Q: What surface of the target does the binder cover?

A: The target is an acyl carrier protein from Thermomonas. The binder, an antibody Fv, covers a largely helical face and adjoining loops, where acidic side chains and arginines lie among hydrophobic patches. All structures and binding effects here come from a predictive model, not from experiments.

Q: The target sequence is: MQTTDIFEALSALVVERYGTPATPLEPGTRQSDLAIDSILMLDLLMDIEDRFGFRFRSMELPRDPALSDLVALIESSLAAARPGH

The starting antibody is: VH: EVQLQQSGPELVKPGASVKMSCKASGYTFTDYSINWVKQSHGKSLEWIGRIRPRSGKTFYNQKFKGKATLTVDKSSRTAHMELRSLTSADSALYFCVREFGEGPRGTSYWGQGTTVTVSS VL: DILLTQSPAILSVSPGERVSFSCRASQSVGGLLHWYQQRTNGSPRLVIKYANILDSGIPSRFSGSGSGTDFTLSINSVESEDIADYYCQQQLRSSYTFGGGTKLEIK

Predicted structure:
């Protein structure tokens, strides 16, 4: 799965849960830019798990993560769970 | 081996309710969501909803809110779906499905299906 | 809901021929599109996940391509065991949806 596909999917989940933002979502858009608190972030992470078919081993993220940080977490989680790797 | 064993066929009257089961084995039940899918007479598939067994949290297709209720019994590793206020439109084959899970190249596992026939 | 349109409804080919199944989404689903095979009287079986990843145990003659709204499942040399209905499914939106299916027949 390509990084742009992951970002598009993540952006769609953000819009679905929180509505269309005033400015377009970008890889650099941060949690604080979206006014998402920690409870809402946990709901988003559960949606990610269900869409990409994996479970996070750790729910820890950098403080005020950007969407690119979530994309990287998704990429690393998918890579780590690959059979034979 | 992963298996999802569904309960047997149901012949029911309009207006009644039915509750079917999906018993899971061969894996850690609380690690994977269970989805439910309707198939009308060998035609297109419709996603009904999913349940996370660890928490009991559910997600429903809006079309099936009020129609379907998803639950789990962790002690027996069994998922249940109840359909209420049955009509002839509810006659279908119903599958439980375990998602891909934590292996990113893991496969989905489908039960054998439960046939519901609503006779008028 | 995202509508998935599969075409054609029926594909009829000779053994050994290449066949392609089309799935078009009413809006982008990114790479969150999967393909299932369902043989007569059987349960669906995952073939391709995330647009282009072959599921474990599926023969290498199967492949998937596409992103966004246009997706293709291909079998490069059809065998008699491939007679089945094929469905695409999107997993981007909270209400997952399936295409109407394409039936593969062997002449």
């Amino acid at each position: 799965m390509q990084t742009t596909d992951i970002f598009e999917a993540l952006s769609a989940l953000v819009v679905e849960r929180y509505g269309t933002p005033a400015t377009p979502l970008e890889p650099g858009t941060r949690q604080s830019d979206l006014a998402i608190d920690s409870i809402l972030m946990l709901d988003l992470l559960m949606d990610i798990e269900d869409r990409f078919g994996f479970r996070f081993r750790s729910m820890e993220l950098p403080r005020d993560p950007a969407l690119s940080d979530l994309v990287a977490l998704i990429e690393s989680s998918l890579a780590a769970a690959r059979p034979g790797h | 081996e992963v298996q999802l064993q569904q309960s047997g066929p149901e012949l029911v009257k309009p207006g009644a309710s039915v509750k079917m089961s999906c018993k899971a084995s061969g894996y850690t039940f609380t690690d994977y969501s269970i989805n439910w899918v309707k198939q009308s007479h060998g035609k297109s598939l419709e996603w009904i909803g999913r349940i996370r067994p660890r928490s009991g949290k559910t997600f429903y297709n809006q079309k099936f809110k009020g129609k379907a209720t998803l639950t789990v019994d962790k002690s027996s590793r069994t998922a249940h779906m109840e359909l209420r206020s049955l009509t002839s439109a509810d006659s279908a084959l119903y599958f439980c499905v375990r998602e891909f899970g934590e292996g990113p190249r893991g496969t989905s596992y489908w039960g054998q299906g439960t046939t519901v026939t609503v006779s008028s | 809901d995202i509508l998935l349109t599969q075409s054609p409804a029926i594909l009829s080919v000779s053994p050994g021929e290449r066949v392609s199944f089309s799935c078009r989404a009413s809006q982008s689903v990114g790479g969150l599109l999967h393909w299932y095979q369902q043989r007569t009287n059987g349960s669906p079986r995952l073939v391709i996940k995330y647009a282009n990843i072959l599921d474990s145990g599926i023969p290498s003659r199967f492949s998937g391509s596409g992103s966004g709204t246009d997706f293709t499942l291909s079998i490069n040399s059809v065998e008699s065991e491939d007679i089945a209905d094929y469905y695409c499914q999107q997993q981007l939106r909270s209400s997952y949806t399936f295409g109407g299916g394409t039936k593969l027949e062997i002449k």

Numbering runs sequentially along each chain, without an antibody scheme. What does heavy-chain p.Glu99Arg do?

A: This CDR-H3 glutamate sits near the target's Asp50, a like charge. The change is predicted to be beneficial and enters the baseline. The pose shifts: the arginine packs against target Gly53 and Phe54 and hydrogen-bonds to the Phe54 backbone, while heavy-chain Asp31 forms a salt bridge with target Arg55. Relief of repulsion probably helps, although the wider rearrangement may contribute.

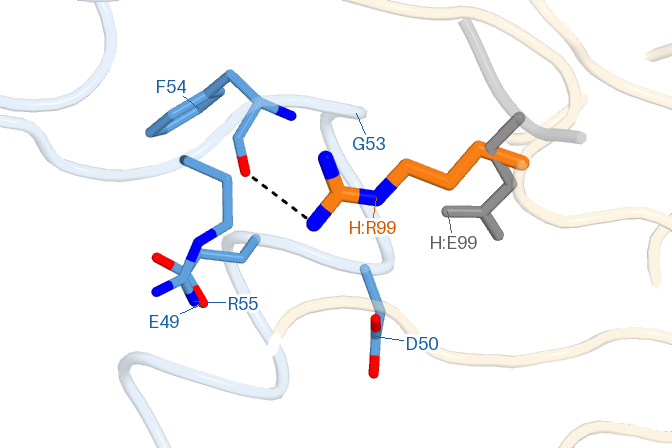
Heavy-chain p.Glu99Arg near target Asp50, Gly53 and Phe54, with the old side chain gray, the new one orange and target residues blue. Throughout, dashed lines are the polar contacts of just the one model drawn; a bond that most other predictions lack is treated as absent in the text.

Q: What about light-chain p.Arg93Ser, in CDR-L3?

A: The arginine only grazes target Glu8, Ala12, Glu16 and Arg51. The variant ranks about level with the baseline and is not kept. Serine still brushes Glu16 and Arg51, and the long side chain apparently adds little.

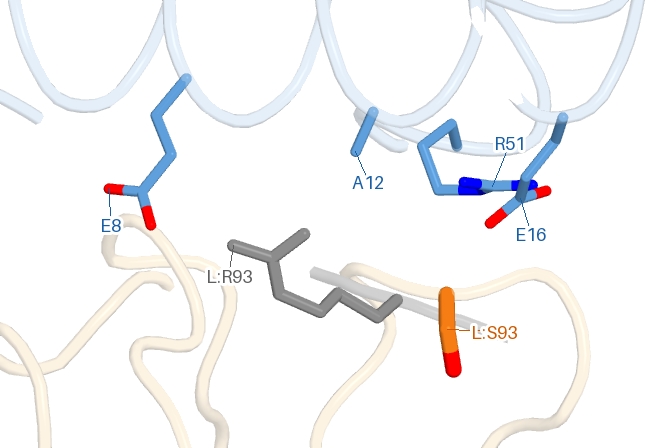
Light-chain p.Arg93Ser beside target Glu8, Ala12, Glu16 and Arg51.

Q: And next door, light-chain p.Leu92Tyr?

A: Leucine rests on target Ala9, and its backbone hydrogen-bonds to target Arg51. The variant ranks better and becomes the baseline. Tyrosine preserves both interactions and also packs against Glu8, so the larger ring probably covers more of this helix, where alanine leaves room.

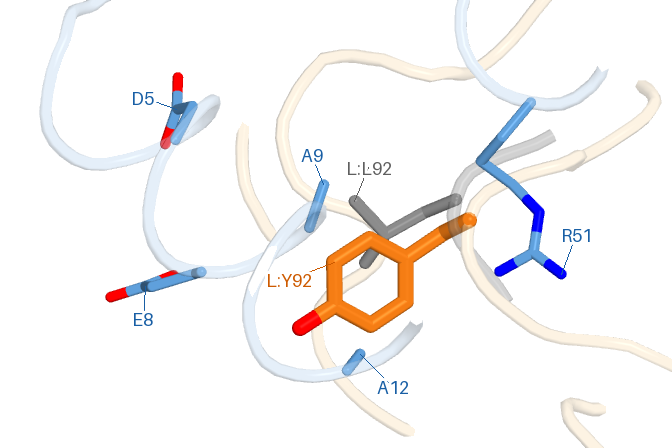
Light-chain p.Leu92Tyr with target Glu8, Ala9, Ala12 and Arg51.

Q: How does light-chain p.Tyr96Arg fare?

A: This CDR-L3 tyrosine packs against target Arg51 and hydrogen-bonds to it. The change is predicted to be deleterious, so tyrosine stays. The new arginine loses those contacts and puts a positive charge beside Arg51, making repulsion a likely cause.

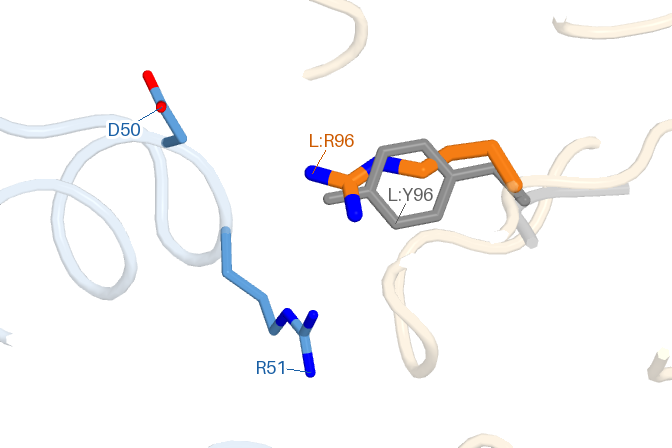
Light-chain p.Tyr96Arg near target Asp50 and Arg51.

Q: What happens with heavy-chain p.Glu102Arg?

A: The CDR-H3 glutamate makes only faint contact with target Gly53 and Phe54. By the model, the variant is far less likely to bind, and it is dropped. No reliable pose emerges, and such faint contacts do not explain why. Another positive charge may be unwelcome in an already arginine-rich loop.

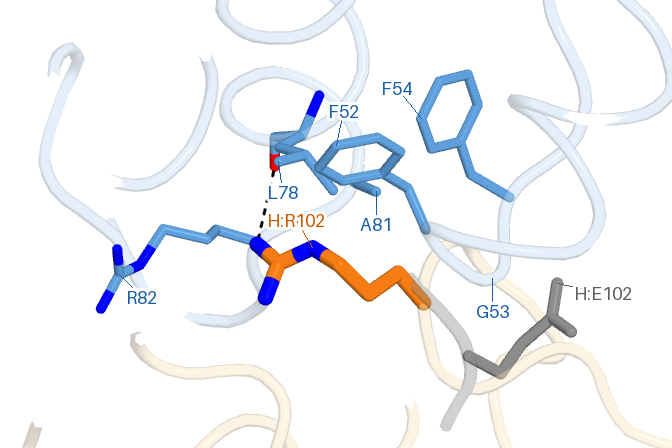
Heavy-chain p.Glu102Arg with target Gly53, Phe54 and surrounding residues.

Q: What does light-chain p.Tyr92Pro do?

A: Tyrosine lies against target Glu8 and Ala9, with its backbone bonded to Arg51. The variant ranks far worse and is set aside. The model cannot place it with confidence. Proline removes the ring, lacks a backbone NH and restricts loop shape, so it probably disrupts the arrangement that leucine and tyrosine both support.

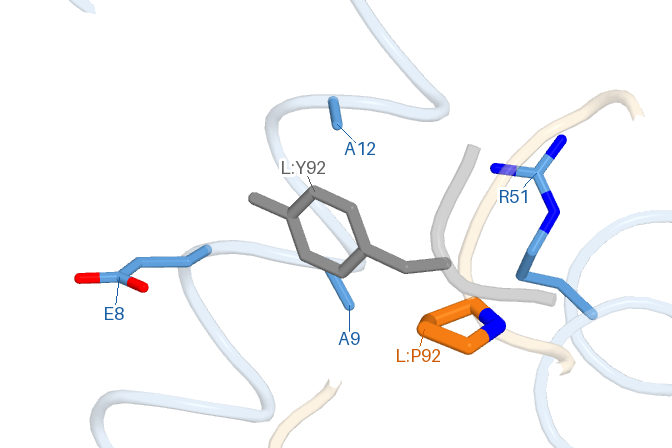
Light-chain p.Tyr92Pro beside target Glu8, Ala9, Ala12 and Arg51.

Q: What about light-chain p.Tyr50Asn, in CDR-L2?

A: This tyrosine packs against target Met1 and Leu78 and hydrogen-bonds to the backbones of Phe52 and Gly53. The change is predicted to destabilize the complex and is not adopted. Asparagine retains only the Met1 packing. It seems too short to span the hydrophobic patch and reach the backbone, and contacts gained elsewhere do not compensate.

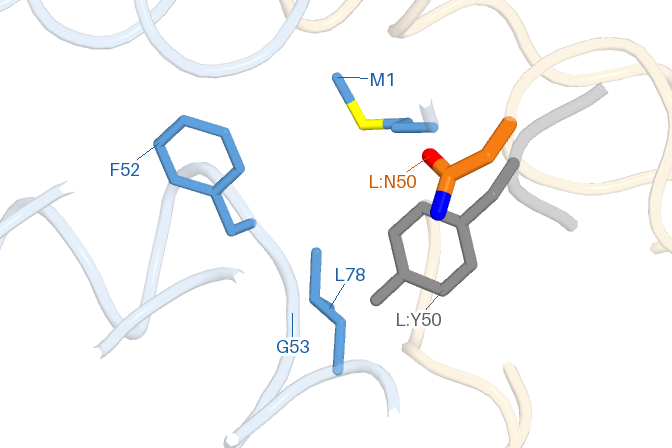
Light-chain p.Tyr50Asn among target Met1, Phe52, Gly53 and Leu78.

Q: And heavy-chain p.Arg105Ile?

A: This CDR-H3 arginine lies near a like charge, target Arg57. The change is predicted to be neutral, leaving the baseline as it is. Isoleucine removes that pairing but only skims target Ala81, which suggests that the repulsion is minor and the new packing negligible.

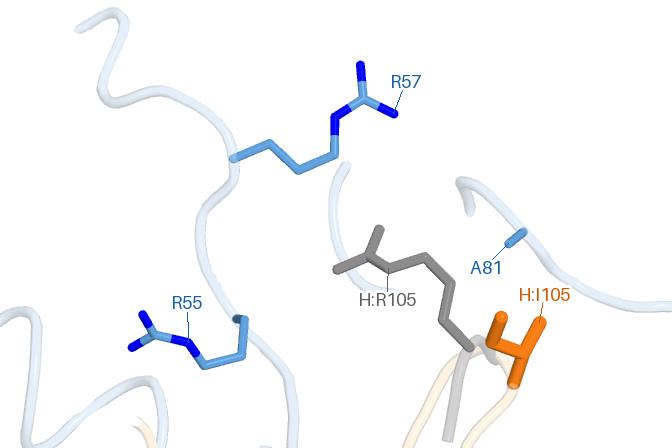
Heavy-chain p.Arg105Ile near target Arg55, Arg57 and Ala81.

Q: How does heavy-chain p.Pro104Tyr compare?

A: The CDR-H3 proline packs against target Ala80. The change is predicted to stabilize the complex and is carried forward. Tyrosine packs against target Leu78 and Ala79 and hydrogen-bonds to the Met1 backbone, while its own backbone bonds with that of Leu78. It plausibly ties the loop to both the target's N-terminus and the end of its last helix.

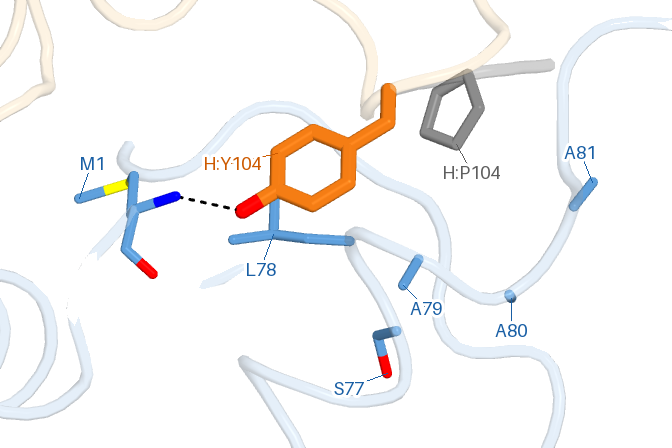
Heavy-chain p.Pro104Tyr with target Met1, Leu78, Ala79 and Ala80.

Q: What follows from heavy-chain p.Tyr104His?

A: The tyrosine bridges target Met1, Leu78 and Ala79, as just described. The variant ranks far worse, so the baseline holds. Histidine merely brushes target Ala80 and Ala81, and heavy-chain Arg99 loses its contacts with Gly53 and Phe54, plus a salt bridge it makes to Asp50 in this baseline. A smaller, more polar ring apparently cannot anchor the loop in the same way.

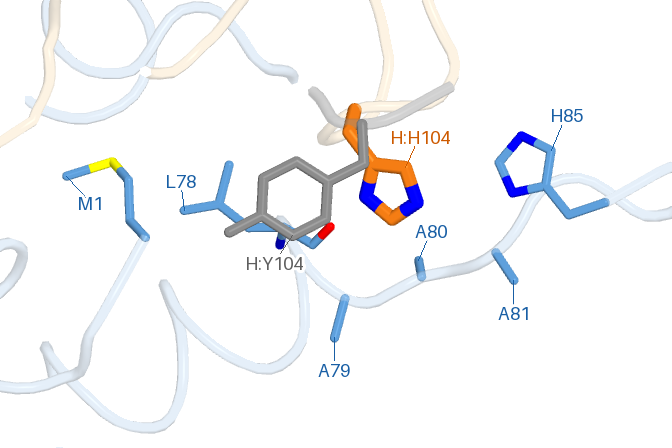
Heavy-chain p.Tyr104His near target Met1, Leu78, Ala79, Ala80 and Ala81.

Q: What does light-chain p.Arg93Ser do on the present baseline?

A: Arginine here has only glancing contact with target Glu16 and Arg51. The predicted effect is again neutral, and arginine remains. Serine touches the same residues just as lightly. Light-chain Tyr96 loses its contacts with target Arg51 at no evident cost, hinting that the earlier arginine at light-chain position 96 hurts more through charge than through lost contacts.

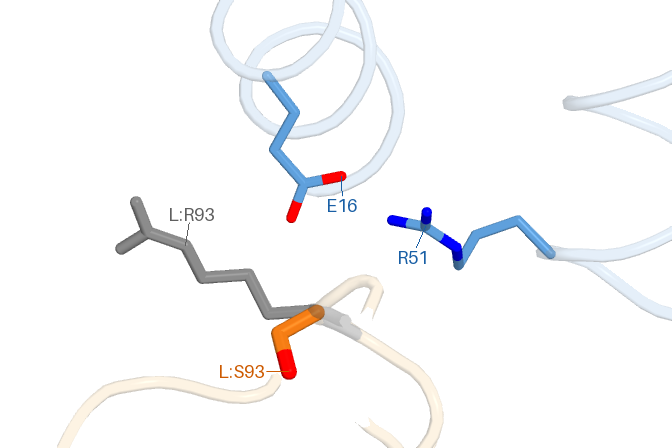
Light-chain p.Arg93Ser beside target Glu16 and Arg51.

Q: And heavy-chain p.Arg105Ser?

A: The arginine now sits at the fringe of target Ala81 and Arg82. The variant ranks about the same and is not taken up. Serine adds a hydrogen bond to the Arg82 backbone, but a bond to this probably flexible tail may be worth little.

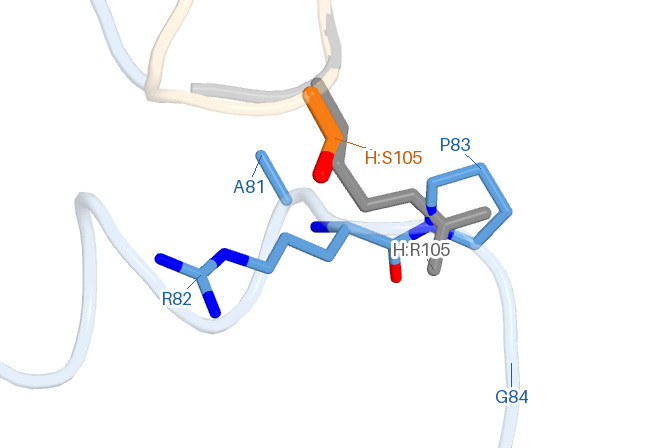
Heavy-chain p.Arg105Ser along target Ala81, Arg82, Pro83 and Gly84.

Q: What about light-chain p.Gln91Thr?

A: This CDR-L3 glutamine hydrogen-bonds to the backbone of target Arg51. By the model, the variant is about as likely to bind, and the baseline stands. Threonine hardly reaches Arg51. Meanwhile heavy-chain Arg99 trades its contacts for a bond to the target's Asp50 backbone, and heavy-chain Phe100 and Gly101 engage target Gly53 and Arg55, respectively. These gains may offset the losses.

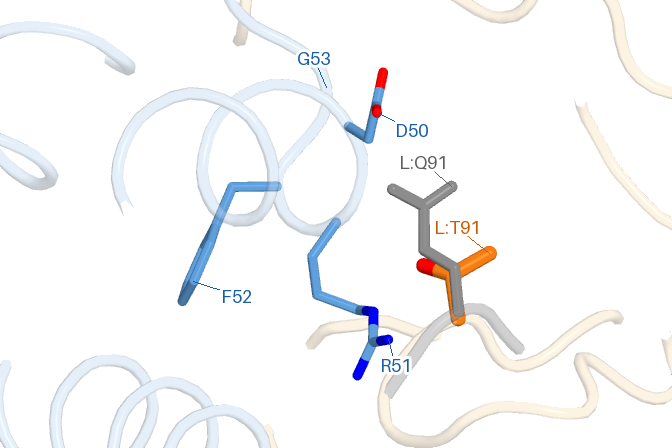
Light-chain p.Gln91Thr near target Asp50, Arg51, Phe52 and Gly53.

Q: How does heavy-chain p.Gly101Leu fare?

A: The CDR-H3 glycine scarcely contacts target Gly53. The change is predicted to be neutral and is left out. Leucine does pack against Gly53, so there seems to be room, but little to gain from filling it.

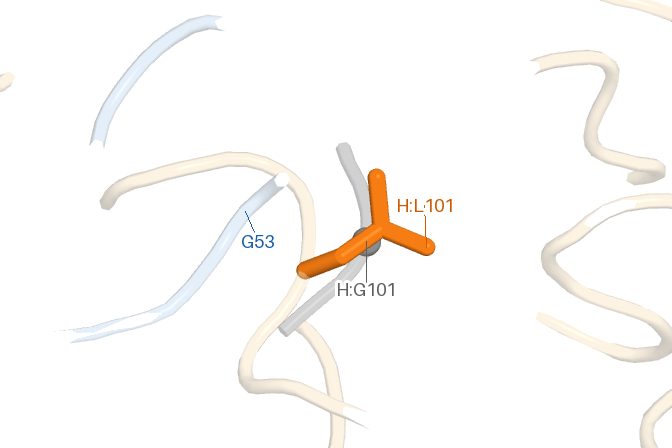
Heavy-chain p.Gly101Leu beside target Gly53.

Q: What happens with light-chain p.Ser94Arg?

A: This CDR-L3 serine hydrogen-bonds through its backbone to target Glu16. The change is predicted to be strongly deleterious, and serine stays. There is no trustworthy pose to show why. Although arginine could in principle pair with Glu16, it may crowd the site or be repelled by target Arg17 and Arg51.

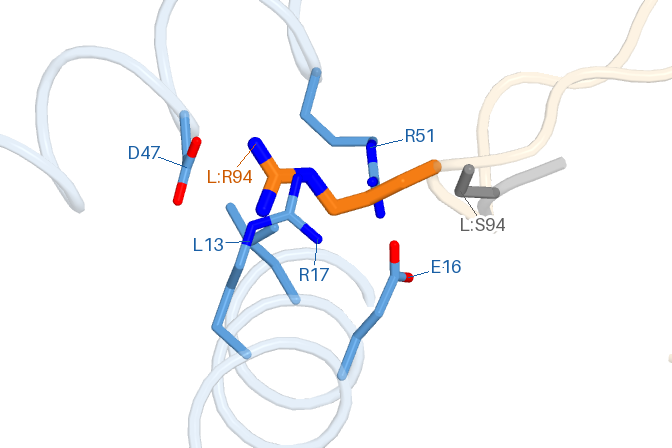
Light-chain p.Ser94Arg, laid onto the baseline's pose, near target Glu16, Arg17 and Arg51.

Q: And heavy-chain p.Tyr104Thr?

A: Tyrosine packs against target Leu78 and Ala79 and bonds to the Met1 and Leu78 backbones. The variant ranks far worse and is discarded. Threonine packs against target Phe54 instead, and heavy-chain Arg99 loses its salt bridge to target Asp50. As with histidine and proline, the side chain probably lacks the reach to span tyrosine's site.

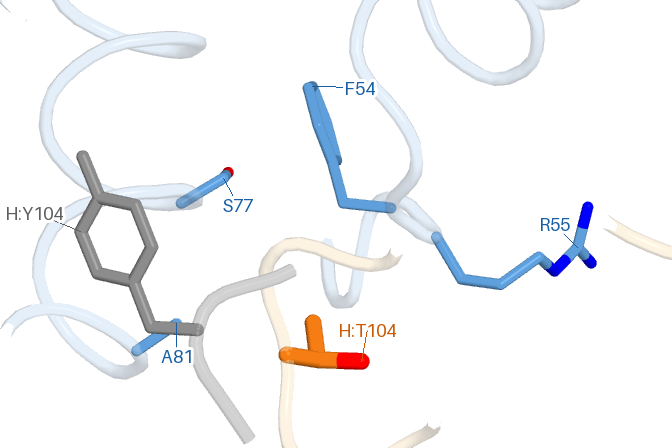
Heavy-chain p.Tyr104Thr, with the old binder laid onto the new pose, near target Phe54, Arg55, Ser77 and Ala81.

Q: Which design comes out best overall?

A: It combines heavy-chain p.Glu99Arg + p.Pro104Tyr with light-chain p.Leu92Tyr. It ranks far better than the start, and its predicted interface is confident.

Its sequence is: VH: EVQLQQSGPELVKPGASVKMSCKASGYTFTDYSINWVKQSHGKSLEWIGRIRPRSGKTFYNQKFKGKATLTVDKSSRTAHMELRSLTSADSALYFCVRRFGEGYRGTSYWGQGTTVTVSS VL: DILLTQSPAILSVSPGERVSFSCRASQSVGGLLHWYQQRTNGSPRLVIKYANILDSGIPSRFSGSGSGTDFTLSINSVESEDIADYYCQQQYRSSYTFGGGTKLEIK

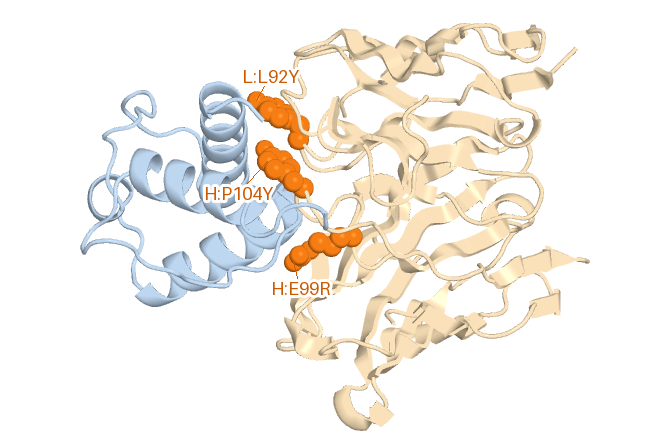
The whole final complex, with the target pale blue, the binder pale orange and side chains that differ from the start as orange spheres.

Q: So what does this target want from a binder?

A: The predictions favor positive charge facing the target's acidic Asp43, Asp47 and Asp50. Heavy-chain Arg99 supplies it at Asp50, alongside heavy-chain Arg50, Arg52 and Lys57 across the patch, though those three are not varied here.

They also favor tyrosines that combine broad packing with hydrogen bonding: heavy-chain Tyr104 and light-chain Tyr50 around target Met1 and Leu78, and light-chain Tyr92 over target Glu8, Ala9 and Ala12. Near target Arg51 and Glu16, they support keeping the uncharged light-chain Tyr96 and Ser94. Light-chain positions 91 and 93 and heavy-chain positions 101 and 105 tolerate the changes tried, without gain.

The things to avoid, by the model, are smaller side chains at heavy-chain 104 or light-chain 50, proline at light-chain 92, and arginine at light-chain 94, light-chain 96 or heavy-chain 102. Positive charge appears to pay off only where it faces the acidic patch.